# Reading a minibinder's interface with a GntR family regulator

Target, a GntR family transcriptional regulator from Alphaproteobacteria: MTMSKSAEKAYATIRNAVLDGYFAPGDHLKEERLVELCGVSRTPVREAIKRLAAENYVVMKPHLGAHVAKWSPQEIKDIFRLRAMTEGMAARRAAELITPEQIGILKEQHKIVDDMLAGKGEFSIETFITANKVFHNTLLEATRSEILKQAVLRLVSPPIVTRTAINFTHNELKRSNAHHLELIEALESGNGDWSDAVMQTHILAAYQRFSATIEGQPTETDRV

Starting minibinder, 63 residues: DRDRYLRHMFENYRRRVDELLEQGQLEYAYHIAQRMYNFFKREGSPFADIALDWLRAIERRLR

Here is the predicted structure of the unmutated complex.
């Protein structure tokens, strides 16, 4: 077991508070407050913080402690531009190499999300996040390129992806899942140009939702 | 079915707020109620009105 039951509780509690925006970007995460929020002792809180830092939810600042990760608008723009390019390249290569078994995995993940959107069974944002992660990781494995995989993984930050996902409307989730379906079709056909274009469109659409969650305008006030 | 999806989302938010209230986490529950309101407002759903009532009820307890 990688962490104790108390550490898992602390990890989930703090992670959710960050994703919900209860702990805002840049906020100082005082250990004493985390102990109170999580209802556990300092040791499992420290373990949880280490994991959150490794996953980029939190940044450890010398002498200043743990802080909620924060990106500038320019950093976000640069990240999504680079993601679109590199994930597009990954989709292009995957179209040449993807196996029927991997296509089956992609189709399964698309169906999980499609069923959620139809209101079949319980909706869980964690189910969506997991399905999305399996989808994109399967695509990265299909490239058979460790260099390309690592380049994408350095740009894909869990808090950015998750924060985008939790703020999608139903229509935006449908569009995202429609991109996944079209990507599957392009991959099945072996069409690298098509796969690349769909992937870039998919990432740039996600940028639009994520940037709205950061900028917070008078008509929409989700400040995360 | 968008209607069914939104009902599931509403029940998920409701459970989340109830759990936080049971834990004595009034400020956090208030924050989640705010997110609930904003989500359903963006969806154009009447669930936004219910979320607003809950938001006001939790606000009164924070005093």
């Amino acid at each position: 077991m990688t962490m104790s039951k108390s550490a898992e509780k602390a990890y989930a509690t703090i992670r959710n508070a960050v994703l919900d925006g209860y702990f805002a970007p840049g906020d100082h995460l005082k250990e004493e407050r985390l102990v109170e929020l999580c209802g556990v002792s300092r040791t499992p809180v420290r373990e949880a913080i280490k994991r959150l830092a490794a996953e980029n939810y939190v940044v450890m600042k010398p002498h200043l402690g743990a802080h909620v990760a924060k990106w500038s608008p320019q950093e976000i723009k640069d990240i999504f531009r680079l993601r679109a390019m590199t994930e597009g390249m990954a989709a292009r290569r995957a179209a040449e190499l993807i196996t029927p078994e991997q296509i089956g995995i992609l189709k399964e993940q698309h169906k999980i999300v499609d069923d959620m959107l139809a209101g079949k069974g319980e909706f869980s944002i964690e189910t969506f996040i997991t399905a999305n992660k399996v989808f994109h990781n399967t695509l990265l494995e299909a490239t058979r390129s460790e260099i390309l995989k690592q380049a994408v993984l350095r740009l894909v930050s869990p808090p950015i992806v998750t924060r985008t996902a939790i703020n999608f409307t139903h229509n935006e989730l449908k569009r995202s899942n429609a991109h996944h379906l079209e990507l599957i079709e392009a991959l099945e056909s072996g069409n690298g140009d098509w796969s690349d274009a769909v992937m870039q469109t998919h990432i740039l659409a996600a940028y639009q939702r994520f940037s709205a969650t950061i900028e917070g305008q008078p008509t929409e006030t989700d400040r995360v | 079915d968008r209607d069914r999806y939104l009902r599931h989302m509403f029940e998920n938010y409701r459970r989340r707020v109830d759990e936080l209230l049971e834990q004595g986490q009034l400020e956090y529950a208030y924050h989640i109620a705010q997110r609930m309101y904003n989500f359903f407002k963006r969806e154009g759903s009447p669930f936004a009105d219910i979320a607003l009532d809950w938001l006001r009820a939790i606000e009164r307890r924070l005093r």

The site has two main parts. The binder's first helix lies against the target loop around F123 and nearby target H170. Its second helix covers the target's A17, D20, Y22 and L37 and extends toward target T169. Residues belong to the binder unless identified as the target's.

Every structure and outcome here is computed, and none comes from a laboratory measurement. Each round makes substitutions in the baseline, the best design so far.

## Round 1: H8S/R16K

What happens when helix 1 trades histidine for serine and arginine for lysine?

Prediction: H8S/R16K scores above the starting design and becomes the baseline. H8 rests against target G119 and F123, whereas the smaller S8 hydrogen-bonds to the backbone of that phenylalanine. K16 keeps the salt bridge to target D20, and R15 gains one to target E122. A short hydroxyl side chain may suit the exposed loop backbone, though neither substitution is tested alone.

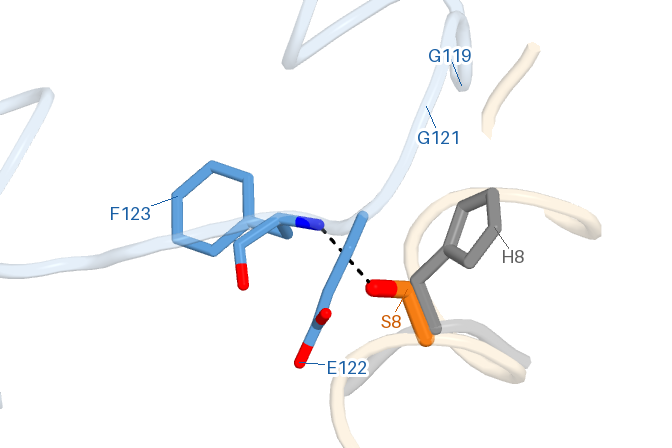
H8S beside target G119, G121, E122 and F123, with the old side chain gray, the new one orange and target residues blue. Each close-up shows one of several predicted models, with close polar atoms joined by dashes; a bond that most other predictions lack is treated as absent in the text.

## Round 2: N12H/Y28L/R35K

How does the binder fare with histidine in helix 1, plus leucine and lysine in helix 2?

Prediction: N12H/Y28L/R35K brings a large predicted loss. The variant cannot be placed reliably, so only the old contacts offer clues. N12 bonds to the target F123 backbone, R35 leans on target D20, and Y28 hydrogen-bonds to target A17 and D20. Leucine lacks tyrosine's ring and hydroxyl, making it a plausible but unproven cause.

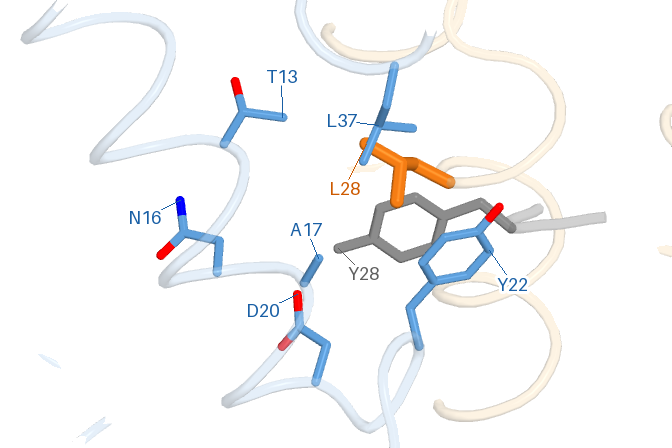
Y28L among target A17, D20, Y22 and L37.

## Round 3: R2E/Q25N/Y28W

What about tryptophan at 28, with a charge reversal at 2 and a shorter amide in the connecting loop?

Prediction: with R2E/Q25N/Y28W, predicted binding is reduced. E2 still meets target H170, but N25 only grazes target L37, where Q25 sits snugly. W28 reaches target T13 and N16 and still bonds to target D20, yet loses the bond to target A17. H31 also loses its bonds to the target backbone, suggesting that the larger ring disturbs its neighbour.

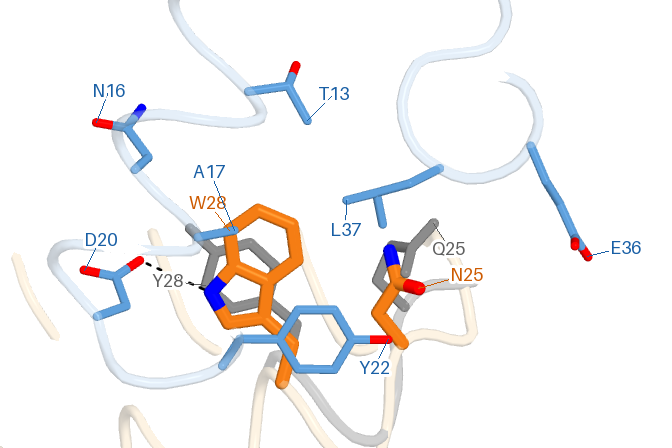
Y28W and Q25N near target T13, N16, A17, D20, Y22 and L37.

## Round 4: M9V/R15Y

What do valine and tyrosine do in the middle of helix 1?

Prediction: M9V/R15Y leaves predicted binding essentially unchanged and is not kept. V9 contacts target F123 as methionine does. Y15 gives up the salt bridge to target E122, while N12 exchanges its hydrogen bond to target F123 for simple contact. The bridge seems dispensable, unless other shifts compensate.

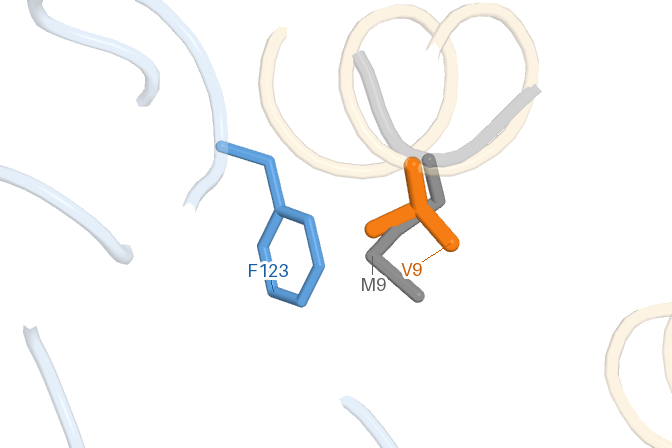
M9V beside target F123.

## Round 5: R2W/Y5E/R42H

Suppose helix 1 starts with tryptophan and glutamate, and helix 2 takes histidine at 42?

Prediction: R2W/Y5E/R42H scores far below the baseline. Y5 nestles among target L117, F123, H170 and L173; E5 retains only the histidine, which W2 also meets. H42 loses arginine's contacts with target N167 and T169, and S8 and E43 lose hydrogen bonds. Putting a carboxylate against a largely hydrophobic patch is a likely contributor.

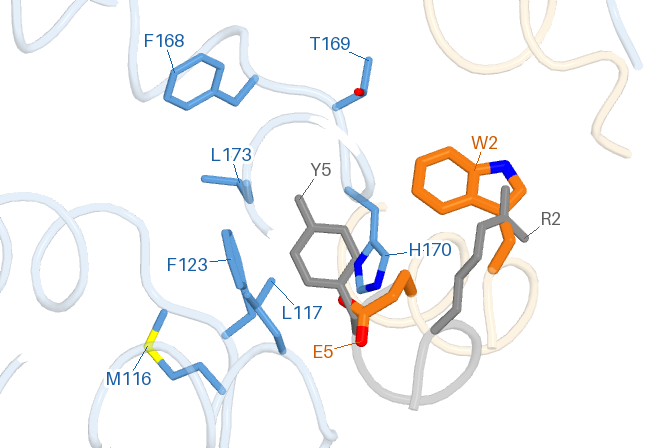
Y5E and R2W with target L117, F123, H170 and L173.

## Round 6: R35N/E43V

What follows from neutralizing two charged residues on helix 2?

Prediction: R35N/E43V is predicted to be very harmful. No dependable arrangement of the complex emerges. In the baseline, R35 lies against target D20, while E43 touches target T169 and bonds to the target H170 backbone. Asparagine may be too short, and valine's side chain cannot hydrogen-bond; either could matter.

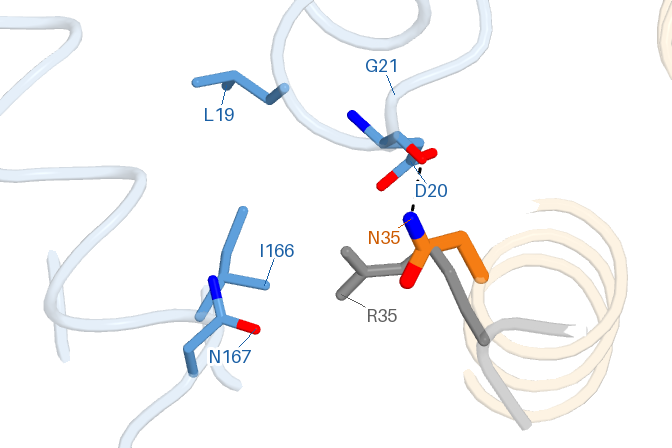
R35N near target L19, D20, G21, I166 and N167.

## Round 7: N12Q/E19S/Q25H

How do a longer amide at 12, serine at 19 and histidine in the loop compare?

Prediction: N12Q/E19S/Q25H improves predicted binding, and all three substitutions carry forward. Q12 preserves the bond to the target F123 backbone and also reaches target E122. H25 takes over the contact with target L37, and H31 settles against target D20. Position 19 makes no lasting contact before or after. Removing its negative charge might help near acidic target residues, but the credit cannot be divided.

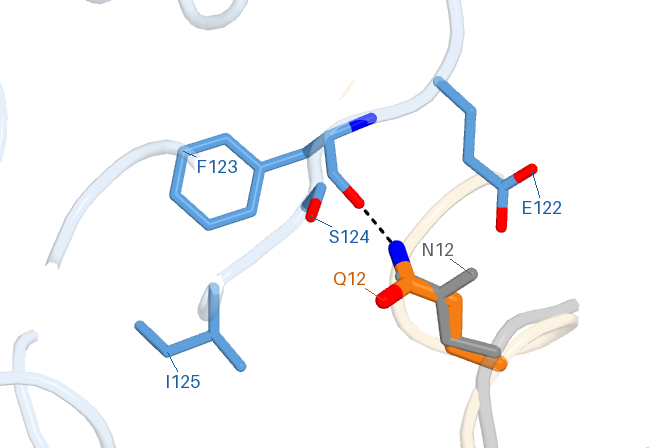
N12Q alongside target E122, F123, S124 and I125.

## Round 8: R4L/F39H

What if position 4 becomes hydrophobic and position 39 more polar?

Prediction: R4L/F39H scores level with the baseline, which stays. L4 lies against target G119 as arginine does, so this helix 1 contact apparently needs no charge. On helix 2, F39 only brushes target F168, and H39 is similarly peripheral.

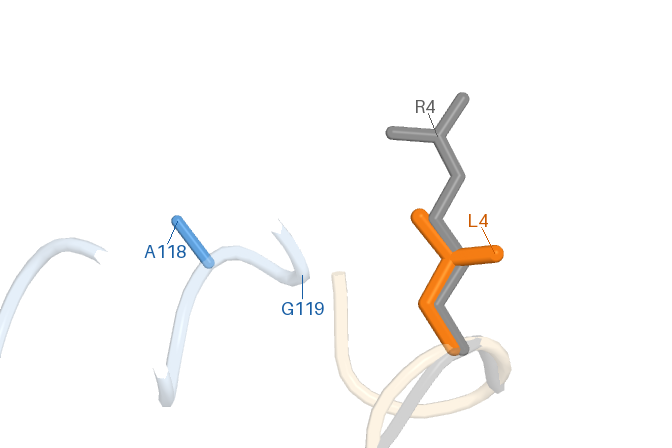
R4L next to target A118 and G119.

## Round 9: Y5R/Y28F

What comes of changing one interface tyrosine to arginine and the other to phenylalanine?

Prediction: Y5R/Y28F sharply reduces predicted binding. The model finds no trustworthy placement. F28 keeps the ring but lacks the hydroxyl for bonding to target A17 and D20, while R5 would bring charge to the patch around target F123. Both are credible causes, and this pairing cannot separate them.

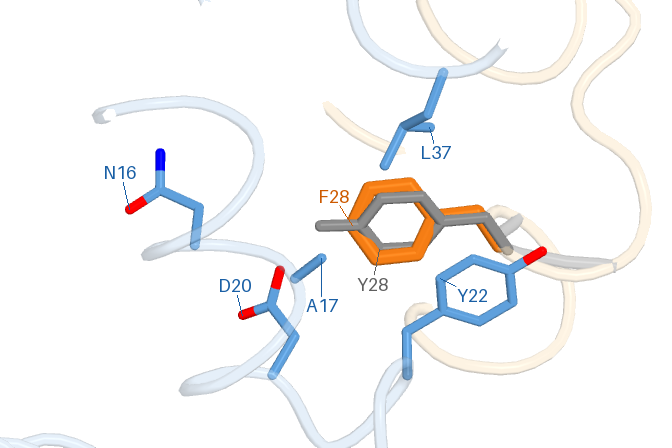
Y28F, overlaid on the earlier design's pose, with target N16, A17, D20, Y22 and L37.

## Round 10: Q12N/E27I

Where does asparagine at 12, together with isoleucine early in helix 2, leave the design?

Prediction: Q12N/E27I lands far below the baseline. N12 still bonds to the target F123 backbone but no longer reaches target E122. Residue 27 skims target Y22 in either form. These small contact changes do not explain so large a drop.

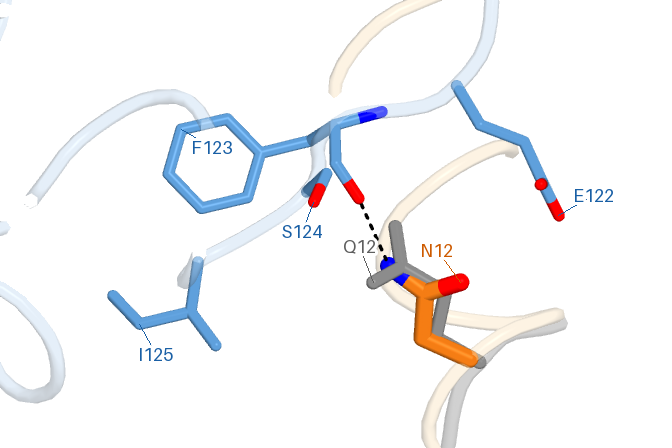
Q12N alongside target E122, F123, S124 and I125.

## Round 11: K16R/H25N

How does arginine at 16 combine with asparagine in the loop?

Prediction: K16R/H25N gives a predicted loss. Either basic residue bridges to target D20, but N25 largely withdraws from target L37. New contacts, from R42 to target N167 and L55 to target T221, do not make up the difference. As in round 3, asparagine may be too short for position 25.

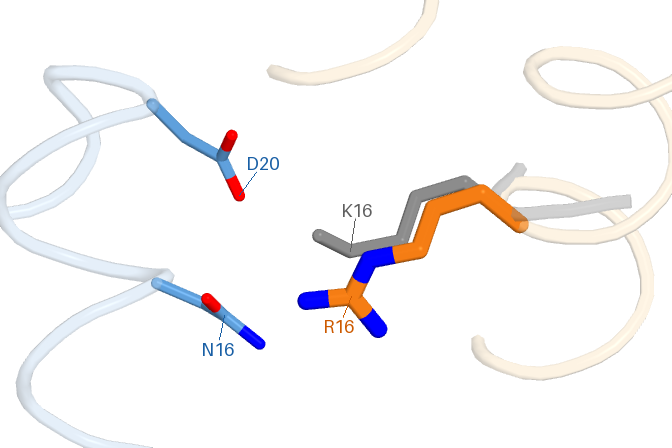
K16R with target N16 and D20.

## Round 12: R4D/E27M/E43K

What is the effect of reversing the charges at 4 and 43 and placing methionine at 27?

Prediction: for R4D/E27M/E43K, predicted binding is greatly reduced. The binder's position becomes uncertain. Beforehand, R4 meets target G119, E27 grazes target Y22, and E43 bonds to the target H170 backbone. Lysine's side chain cannot accept a hydrogen bond as glutamate's can, an explanation consistent with round 6, although the other substitutions may contribute.

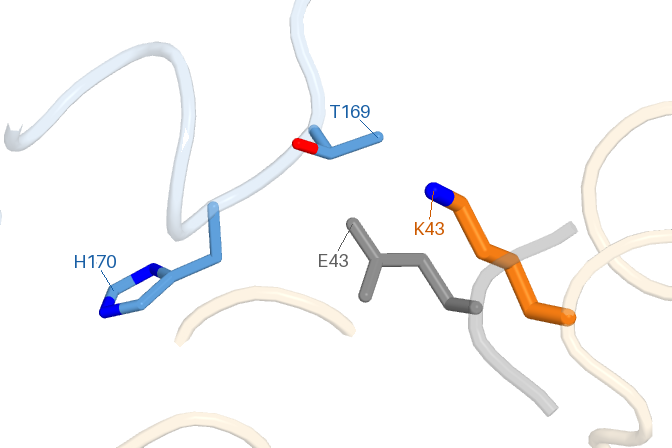
E43K near target T169 and H170.

## Round 13: E27L/F39K

How does helix 2 respond to leucine at 27 and lysine at 39?

Prediction: E27L/F39K scores below the baseline. K39 turns a glancing contact with target F168 into a backbone hydrogen bond, and L27 stays marginal at target Y22. H31 gains a bond to target G21 but sits less closely against target D20. The contacts offer no clear cause. Every variant lacking E27 has lost ground, so its charge may matter, though it never changes alone.

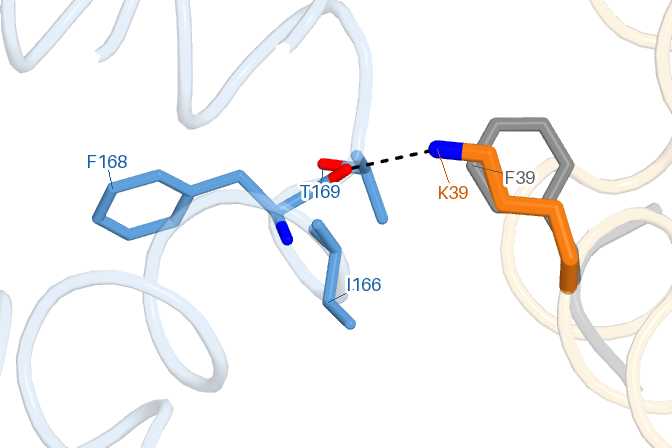
F39K near target I166, F168 and T169.

## Round 14: R4K/M9V

What do lysine at 4 and valine at 9 mean for helix 1?

Prediction: R4K/M9V is predicted to be harmless, with no gain to carry forward. K4 and V9 maintain the contacts with target G119 and F123, respectively. Q12 slips away from target E122 and H31 eases off target D20, suggesting that neither close fit is essential.

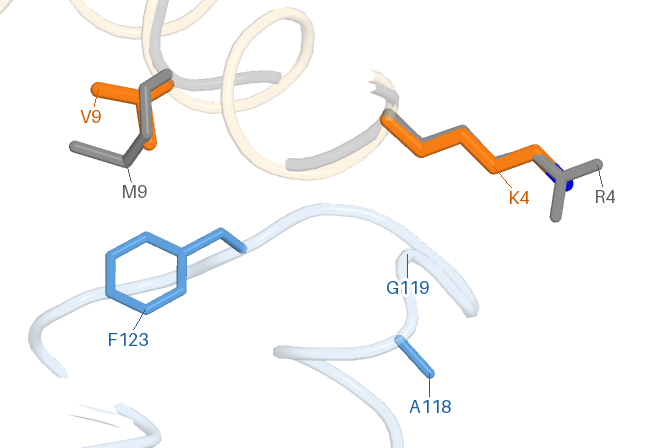
R4K and M9V with target A118, G119 and F123.

## Round 15: R2Y/R35K

What happens when an arginine on each helix is replaced, by tyrosine and lysine respectively?

Prediction: R2Y/R35K yields a predicted gain and becomes the baseline. Y2 lies against target H170 as R2 does, possibly benefiting from ring-to-ring contact. K35 stays against target D20 and adds a hydrogen bond to its backbone. Either could outweigh the contacts lost between D1 and target A118, Y5 and target L173, and Q12 and target E122. R35K now looks an unlikely cause of the loss in round 2.

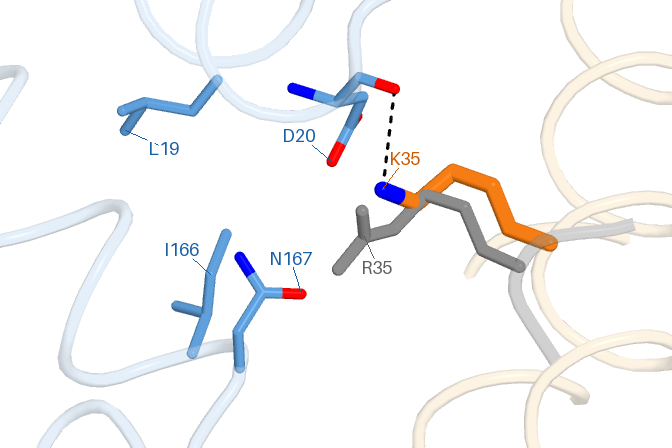
R35K near target L19, D20, I166 and N167.

## Round 16: D1N/H31I

What about asparagine at the N-terminus and isoleucine within helix 2?

Prediction: D1N/H31I is predicted to be harmful. Residue 1 stays at the fringe, near target A118 and G119. H31 hydrogen-bonds to the backbone of target D20 and Y22, whereas I31 merely rests against that tyrosine. Losing a polar partner for this backbone is the likelier cause.

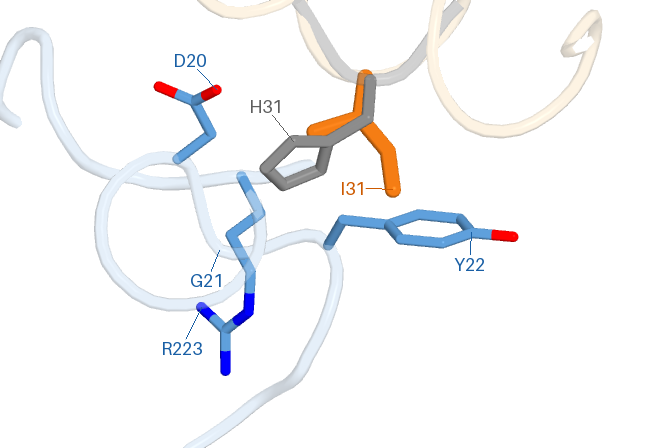
H31I with target D20, G21, Y22 and R223.

## Round 17: D1G/Q23A

What results from trimming the side chains at 1 and 23?

Prediction: with D1G/Q23A, predicted binding is about unchanged, and the baseline stays. G1 drops aspartate's faint contacts, while position 23, late in helix 1, has no consistent partner either way. R4 gains a bond to the target G121 backbone. Neither trimmed side chain appears important.

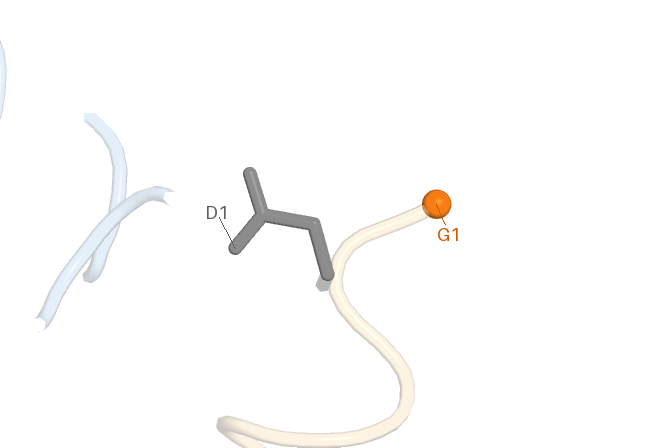
D1G, with the old binder overlaid on the new pose and no target residue close enough to draw.

## The final design: R2Y/H8S/N12Q/R16K/E19S/Q25H/R35K

The best design combines rounds 1, 7 and 15. It scores far above the start, and its interface is modelled with confidence.

Final sequence: DYDRYLRSMFEQYRRKVDSLLEQGHLEYAYHIAQKMYNFFKREGSPFADIALDWLRAIERRLR

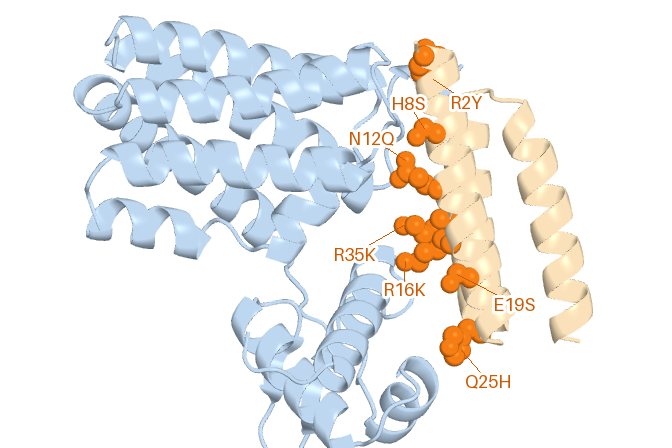
The whole final complex, with the target pale blue, the binder pale orange and side chains that differ from the start as orange spheres.

## What does this target want from a binder?

Around target D20, the predictions favor hydrogen-bond donors and positive charge: tyrosine at 28, histidine at 31, and lysines at 16 and 35. Nearby, they favor a residue at 25 that reaches target L37, such as histidine.

Around target F123 and H170, they favor tyrosines at 2 and 5 and a hydrophobic residue at 9. Serine at 8 and glutamine at 12 supply polar partners for the target's loop backbone. The predictions also favor keeping E27 and E43, although neither is a main contact in the final model.

Positions 1, 4, 15, 23 and 39 each tolerate at least one replacement. Designs score lower when they carry a charge at 5, asparagine at 25, isoleucine at 31, or leucine, phenylalanine or tryptophan at 28. Because substitutions always arrive in groups, these preferences remain inferences. Overall, the predictions favor rings against the target's nonpolar surfaces and well-placed polar groups along its exposed backbone.